Client: The target is the Bacterial Ig domain-containing protein from Pseudomonas lalkuanensis.

Target sequence: MRTTGALGGLLTGIVGILVPSARRYDWGISGTTSRPAGNSIRVEVTSSAGVTPLGTATPAANGTWRVTVSNSSIAPSSNPGATARSAFGTVRTSPVVAQ

Starting binder: DLNFSDSQLLNYGTLLMPPGFKSEDKAYNFFAEIVKIAKKDPKKRKIFTKFIRELIKIRRNTDDYDEAKKKLRKKFKKFKKKFNA

Modelled complex:
């Protein structure tokens, strides 16, 4: 894990489950940070309505964090992505692996 | 590709298996341990990978979320028996 309070190893294990007939979606966005103490990770996703807040996470002591939202009406865009922003100003964007 | 990474296995399990756990953290810790075991045992990794594929398929094909949770829980019980055999 590389960084100076940054989001190192960011957005590892992004998952999305599409339930198209119900228009419901399960979102799981996760990553790591080299500075867990005092940090907060704010996650946005690219939805059909544009850039949409998904939630926030408080990193665990080992630096891992995750935001999950189950059975959501937030529909992914055609090429979905997630952006994570730390309380220390680090920003990382990655594509979402959709199922 | 046809297989999931360790990170994907962990995250899909954590996302889809809240039933039967007291918290998301407990589900995460359970599947983190499963990943550690699967790293050392290719047969168990195949069992785990198949389980995760089945969870995704069930979720995608079950519109009602409460019904989906019931089906996922049943699959999880069978997985635990098979994985620990």
């Amino acid at each position: 894990m590389r960084t100076t309070g940054a989001l190192g190893g960011l957005l590892t294990g992004i998952v999305g489950i599409l339930v198209p007939s119900a228009r419901r979606y399960d979102w799981g966005i996760s990553g790591t940070t080299s500075r867990p103490a005092g940090n907060s990770i704010r996650v946005e996703v690219t939805s059909s309505a544009g850039v949409t807040p998904l939630g926030t996470a408080t990193p665990a002591a080992n630096g891992t964090w995750r935001v999950t939202v189950s059975n959501s009406s937030i529909a992914p865009s055609s090429n979905p992505g997630a952006t994570a922003r730390s309380a220390f100003g680090t920003v990382r964007t990655s594509p979402v692996v959709a199922q | 590709d046809l297989n999931f990474s360790d990170s994907q296995l962990l995250n899909y399990g954590t996302l889809l298996m809240p039933p039967g756990f007291k918290s998301e953290d407990k589900a995460y810790n359970f599947f983190a341990e499963i990943v550690k075991i699967a790293k050392k045992d290719p047969k168990k990794r195949k069992i785990f990978t198949k389980f995760i594929r089945e969870l995704i398929k069930i979720r995608r094909n079950t519109d009602d979320y409460d019904e989906a949770k019931k089906k996922l829980r049943k699959k999880f019980k069978k997985f635990k028996k098979k994985f620990n055999a």

Consultant: All the structures here are computed, so every effect on binding is a prediction, not a measurement.

Client: The first step is Y65->T. The binder's Y65, in helix 4, rests against the target's N71. Would this edit strengthen the grip?

Consultant: No, the predicted grip is much weaker, and the variant has no reliable placement on the target. Threonine is probably too short to replace the broad ring lying against N71.

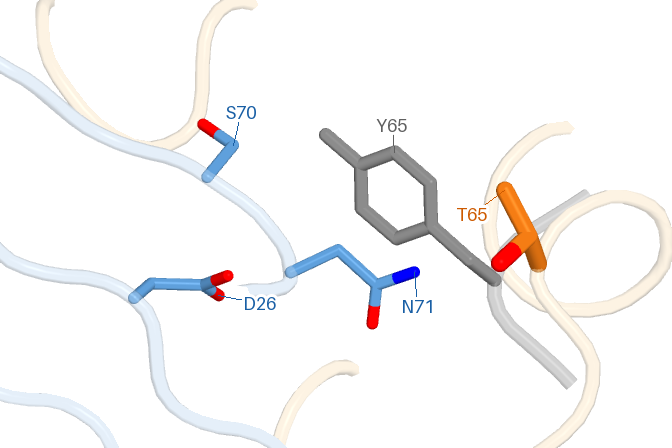
Y65->T overlaid on the earlier pose near target D26, S70 and N71, with the old side chain gray, the new one orange and target residues blue. In every panel, a dashed line is a polar contact in that particular model; the description keeps to bonds found in a majority of the models.

Client: In helix 2, the binder's E24 forms a salt bridge with target R66 and a hydrogen bond with T68. Does E24->F weaken binding?

Consultant: Yes, predicted binding falls sharply, leaving the pose uncertain. Phenylalanine offers neither a negative charge for R66 nor an acceptor for T68, which likely explains the loss.

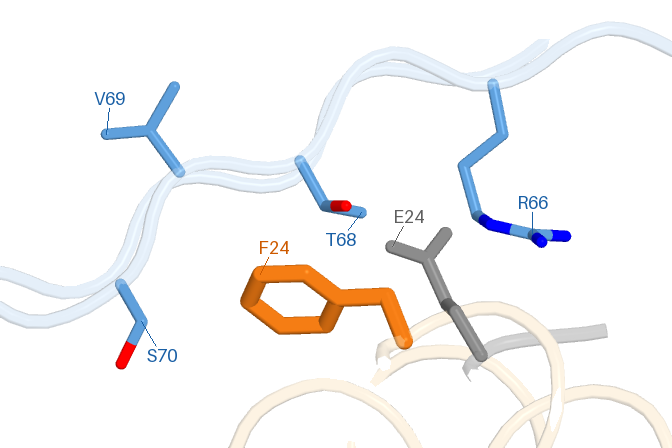
E24->F beside target R66, T68, V69 and S70.

Client: The binder's L15, in helix 1, lies against target I17, D26, W27, G28 and T68. Does L15->G compromise recognition?

Consultant: Yes, modelled recognition suffers badly, and no convincing complex emerges. Glycine presumably leaves a gap over those strands, and it may also loosen the helix.

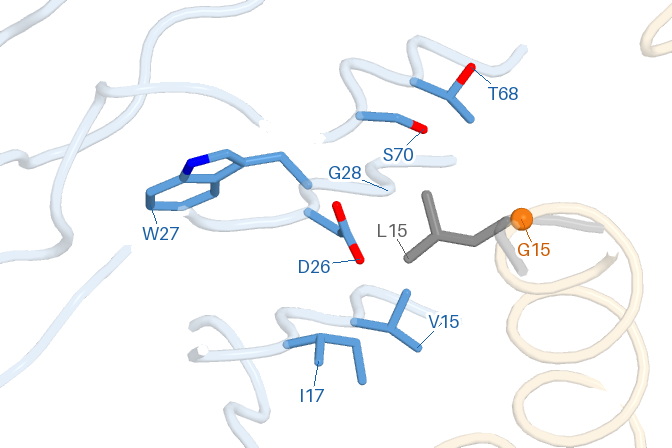
L15->G overlaid on the earlier pose, with target I17, D26, W27, G28 and T68.

Client: If the L15->F variant were made, putting a ring on that same patch, would it lose grip?

Consultant: Yes, its predicted grip loosens, though less than with glycine. F15 reaches the same target residues, and the binder's Y65 gains a hydrogen bond to target S70. The contacts don't explain the decline; perhaps a rigid ring fits less comfortably than leucine.

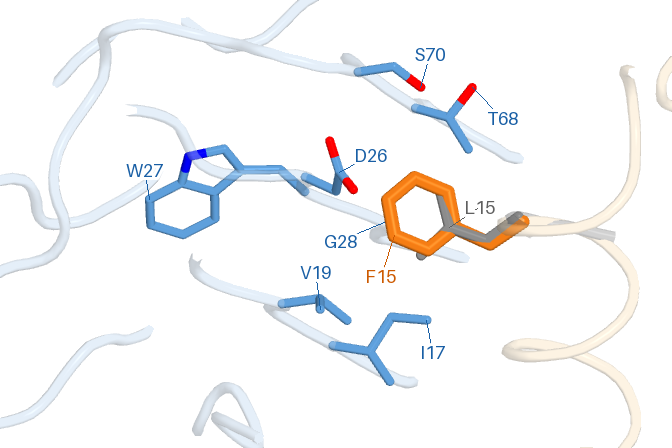
L15->F among target I17, D26, W27, G28 and T68.

Client: In helix 3, the binder's R59 lies along target I17 and V19, forms a salt bridge with D26 and hydrogen-bonds to N71. What's the binding outcome of R59->E?

Consultant: A large predicted reduction, without a dependable pose. Glutamate would put a negative charge near D26, probably turning attraction into repulsion.

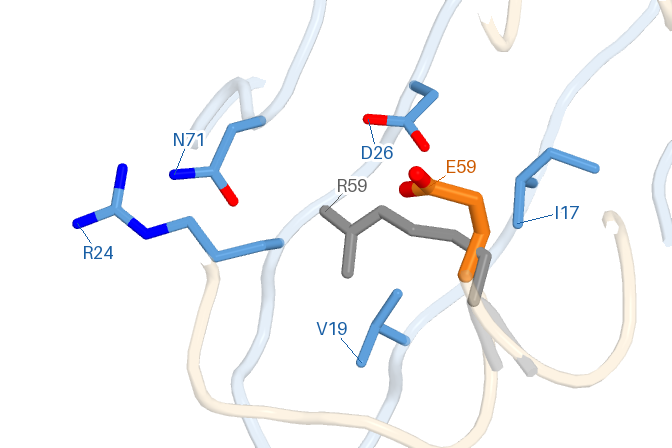
R59->E overlaid on the earlier pose near target I17, V19, D26 and N71.

Client: If you tried R59->W at that same site, what would you anticipate?

Consultant: A steep decline in computed binding, again with no settled pose. Tryptophan has ample greasy surface for I17 and V19 but no charge for D26, so avoiding repulsion is apparently not enough.

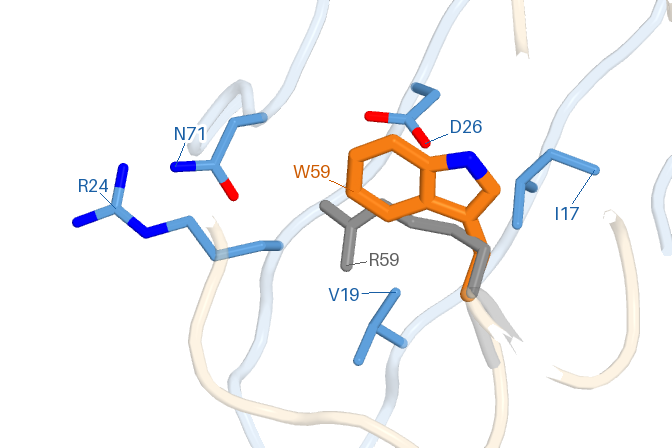
R59->W overlaid on the earlier pose near target I17, V19, D26 and N71.

Client: Back to the binder's Y65, against target N71. Would Y65->R strengthen the grip?

Consultant: No, the modelled grip weakens greatly. R65 makes no lasting contact with the target. The binder's Y12 gains target V19, but its N11 loses target V15 and its D63 loses target A22. With both a short and a long replacement faring poorly, tyrosine's flat ring may be what matters.

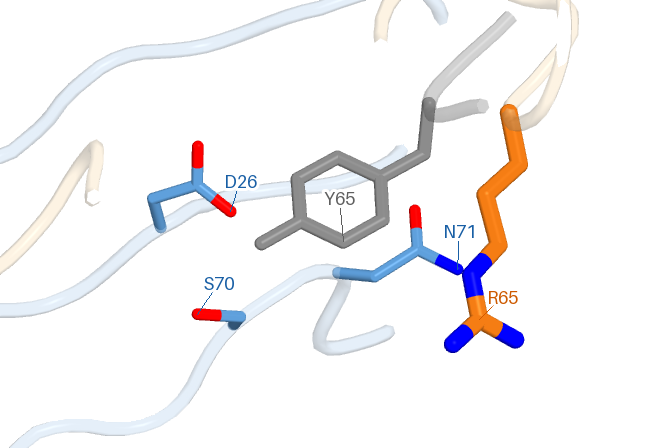
Y65->R beside target D26, S70 and N71.

Client: Does R59->L weaken binding, with leucine replacing the binder arginine that touches target I17, V19, D26 and N71?

Consultant: Yes, by a wide margin in the predictions, and the placement is unclear. Leucine can form neither the salt bridge nor the hydrogen bond. All three replacements suggest this site needs arginine's reach and positive charge.

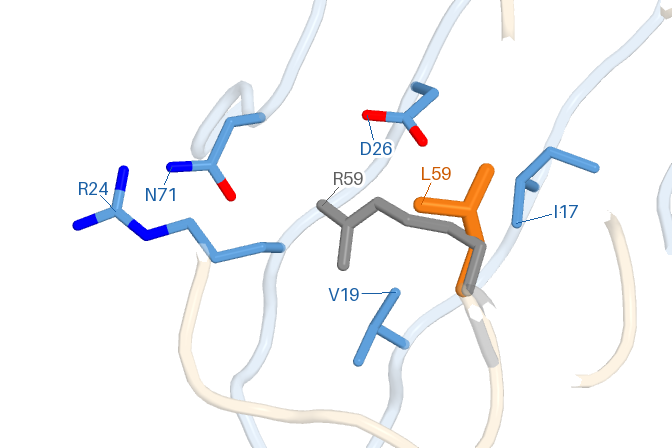
R59->L overlaid on the earlier pose near target I17, V19, D26 and N71.

Client: The binder's L16, in helix 1, only grazes target I17 and D26. Does L16->Q compromise recognition?

Consultant: Yes, predicted recognition is severely compromised, even though Q16 meets D26 and hydrogen-bonds to it. That bond may not repay the cost of stripping water from polar groups, or leucine may support the binder's own fold.

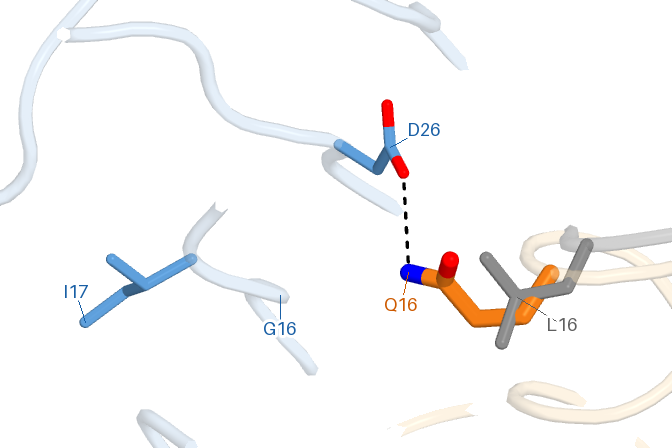
L16->Q beside target G16, I17 and D26.

Client: The binder's S7, also in helix 1, just brushes target T12 and G13. If the S7->R variant were made, would it lose grip?

Consultant: No, its predicted grip tightens, and this becomes the running best. R7 lies against target G13 and V15 and hydrogen-bonds to the G13 backbone. The binder's Y12 gains target V19, while its N11 loses V15. Arginine's length probably lets it use surface that serine cannot reach.

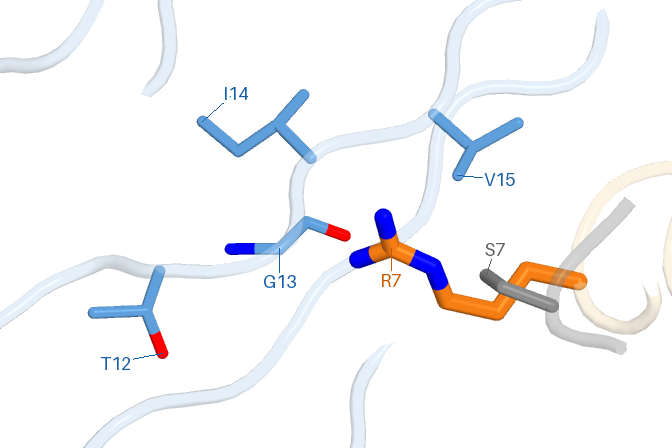
S7->R beside target T12, G13, I14 and V15.

Client: With S7->R carried forward, the binder's L16 now touches target V19. What's the binding outcome of L16->N?

Consultant: A large predicted reduction from the running best, with no trustworthy pose. A short polar amide is likely a poor partner for valine, and asparagine also tends to destabilize helices.

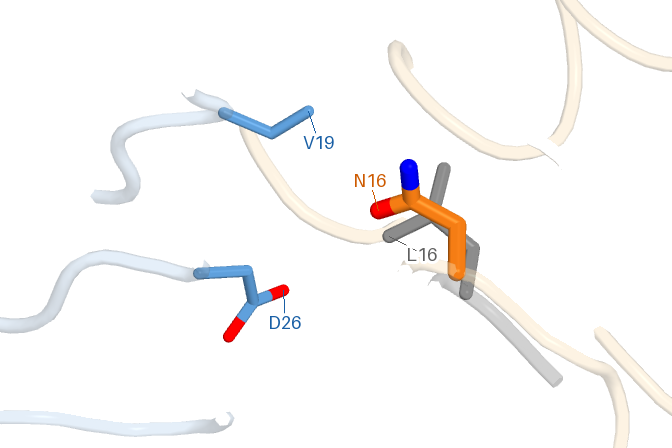
L16->N overlaid on the earlier pose near target V19 and D26.

Client: The binder's R60, in helix 3, contacts Q99, the last residue of the target chain shown, and hydrogen-bonds to its backbone. What would you anticipate from R60->T?

Consultant: A major decline in modelled binding, and the pose becomes doubtful. Threonine probably cannot span the distance to that backbone.

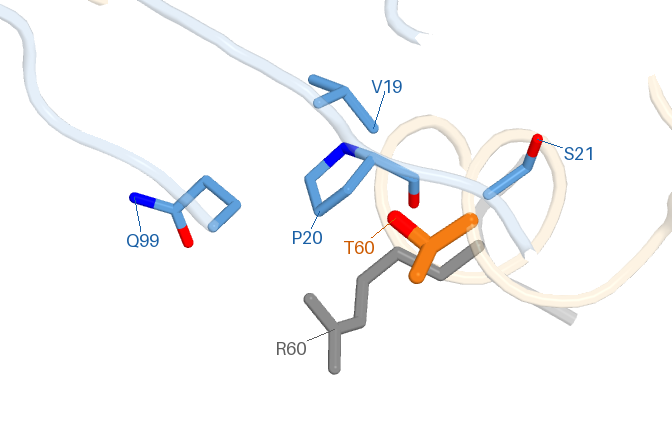
R60->T overlaid on the earlier pose near target V19, P20, S21 and Q99.

Client: One helical turn away, the binder's I56 sits against target V19 and Q99. Would I56->Q strengthen the grip?

Consultant: No, the expected grip is far weaker, with no clear docking position. Isoleucine likely supplies a compact, greasy surface for V19 that a flexible, polar glutamine cannot match.

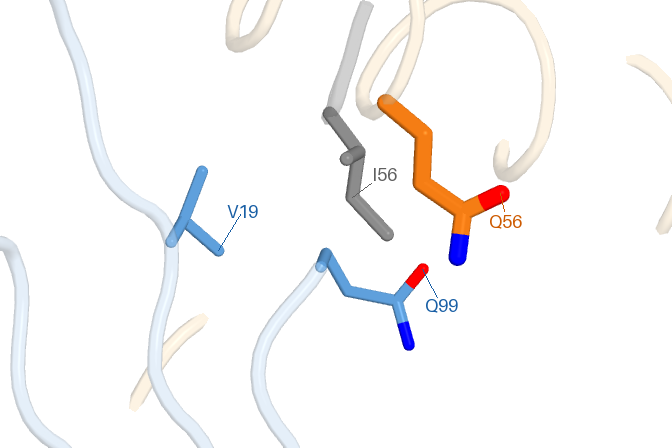
I56->Q overlaid on the earlier pose near target V19 and Q99.

Client: The binder's E24 still pairs with target R66 and T68. Does E24->K weaken binding?

Consultant: Yes, heavily, according to the predictions. K24 makes only glancing contact with target T68 and S70, and the salt bridge is gone. Helix 1 contacts rearrange too, with the binder's R7 losing its hydrogen bond to target G13. Together with the phenylalanine result, this suggests R66 needs an acidic partner here.

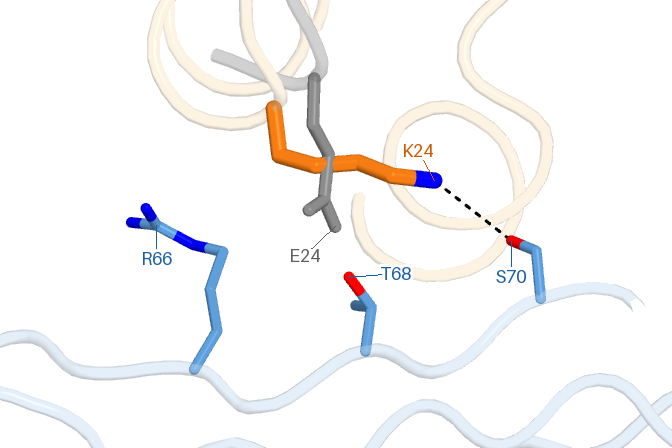
E24->K beside target R66, T68 and S70.

Client: In the running best, the binder's L15 covers target I17, D26, W27 and T68. Does L15->H compromise recognition?

Consultant: Yes, computed recognition drops steeply, and no pose is well supported. Histidine is both flat and polar. Alongside glycine and phenylalanine, it points to a patch that favors leucine's particular size and nonpolar shape.

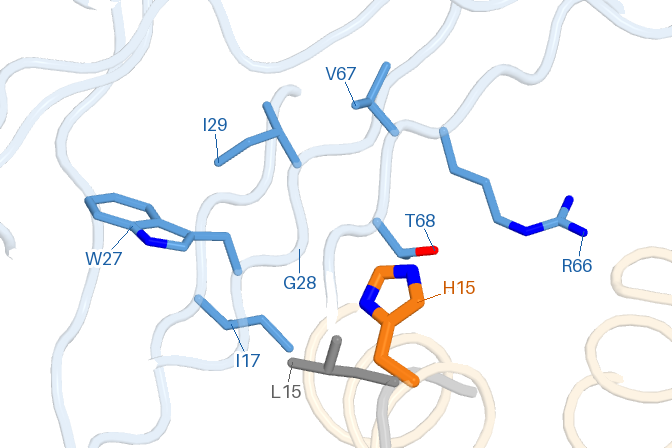
L15->H overlaid on the earlier pose, with target I17, W27, G28 and T68.

Client: If the L16->V variant were made, changing the binder leucine that touches target V19, would it lose grip?

Consultant: Yes, its predicted grip loosens a great deal. V16 scarcely reaches V19. Since valine fares poorly just as the amides do, being nonpolar seems insufficient; leucine's length and its suitability for a helix may count too.

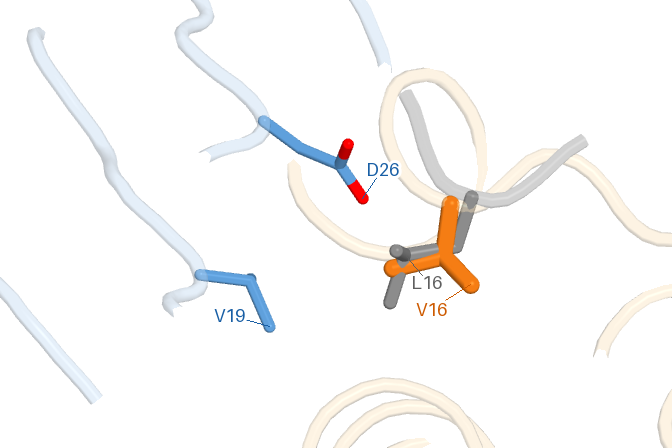
L16->V beside target V19 and D26.

Client: The binder's Y12, in helix 1, contacts target I17, V19 and Q99, with a hydrogen bond to Q99. What's the binding outcome of Y12->I?

Consultant: A clear predicted improvement, making this the running best. I12 keeps I17 and Q99 but gives up V19 and the hydrogen bond. Meanwhile the binder's L16 gains target D26, and its D63 gains contact with target S21 and a hydrogen bond to the R24 backbone. The smaller side chain may let the surrounding interface settle closer.

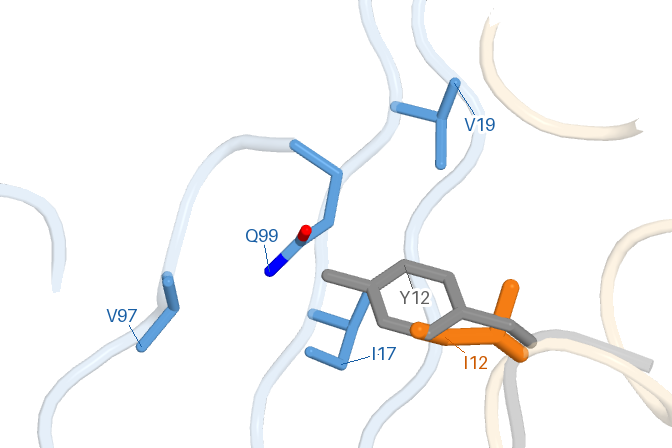
Y12->I beside target I17, V19, V97 and Q99.

Client: Which design comes out best overall?

Consultant: The one carrying S7->R/Y12->I. It is predicted to bind far better than the starting binder, and its interface is modelled with confidence.

Final sequence: DLNFSDRQLLNIGTLLMPPGFKSEDKAYNFFAEIVKIAKKDPKKRKIFTKFIRELIKIRRNTDDYDEAKKKLRKKFKKFKKKFNA

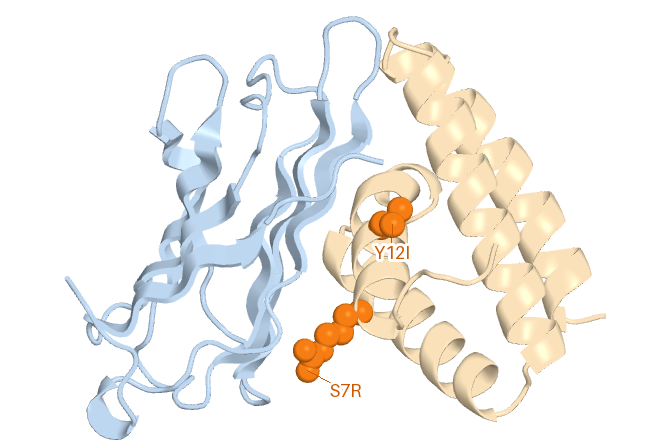
The whole final complex, with the target pale blue, the binder pale orange and the side chains changed by S7->R/Y12->I as orange spheres.

Client: So what does this target want from a binder?

Consultant: The predictions favor nonpolar side chains of the right shape over the target's strands. In the binder, that means I12 against target I17 and Q99, L15 over D26, W27, G28 and T68, L16 beside V19 and D26, and I56 near Q99.

Around these, they favor well-matched charges and long reach: binder E24 for target R66 and T68, R59 for D26 and N71, R60 for the Q99 backbone, and R7 along G13 and V15. Binder Y65 appears to need its ring against target N71. The binder's N11, D25 and D63 add polar links to the target's strand backbone, R66 and the S21 to R24 loop respectively, though no edit tests them.

The predictions argue against removing or reversing the charges at binder positions 24 and 59, shortening 60, replacing the ring at 65, making 15, 16 or 56 polar, or changing the size of either leucine. They also caution against judging by hydrogen bonds alone: L16->Q adds one and lowers predicted binding, while Y12->I gives one up and raises it.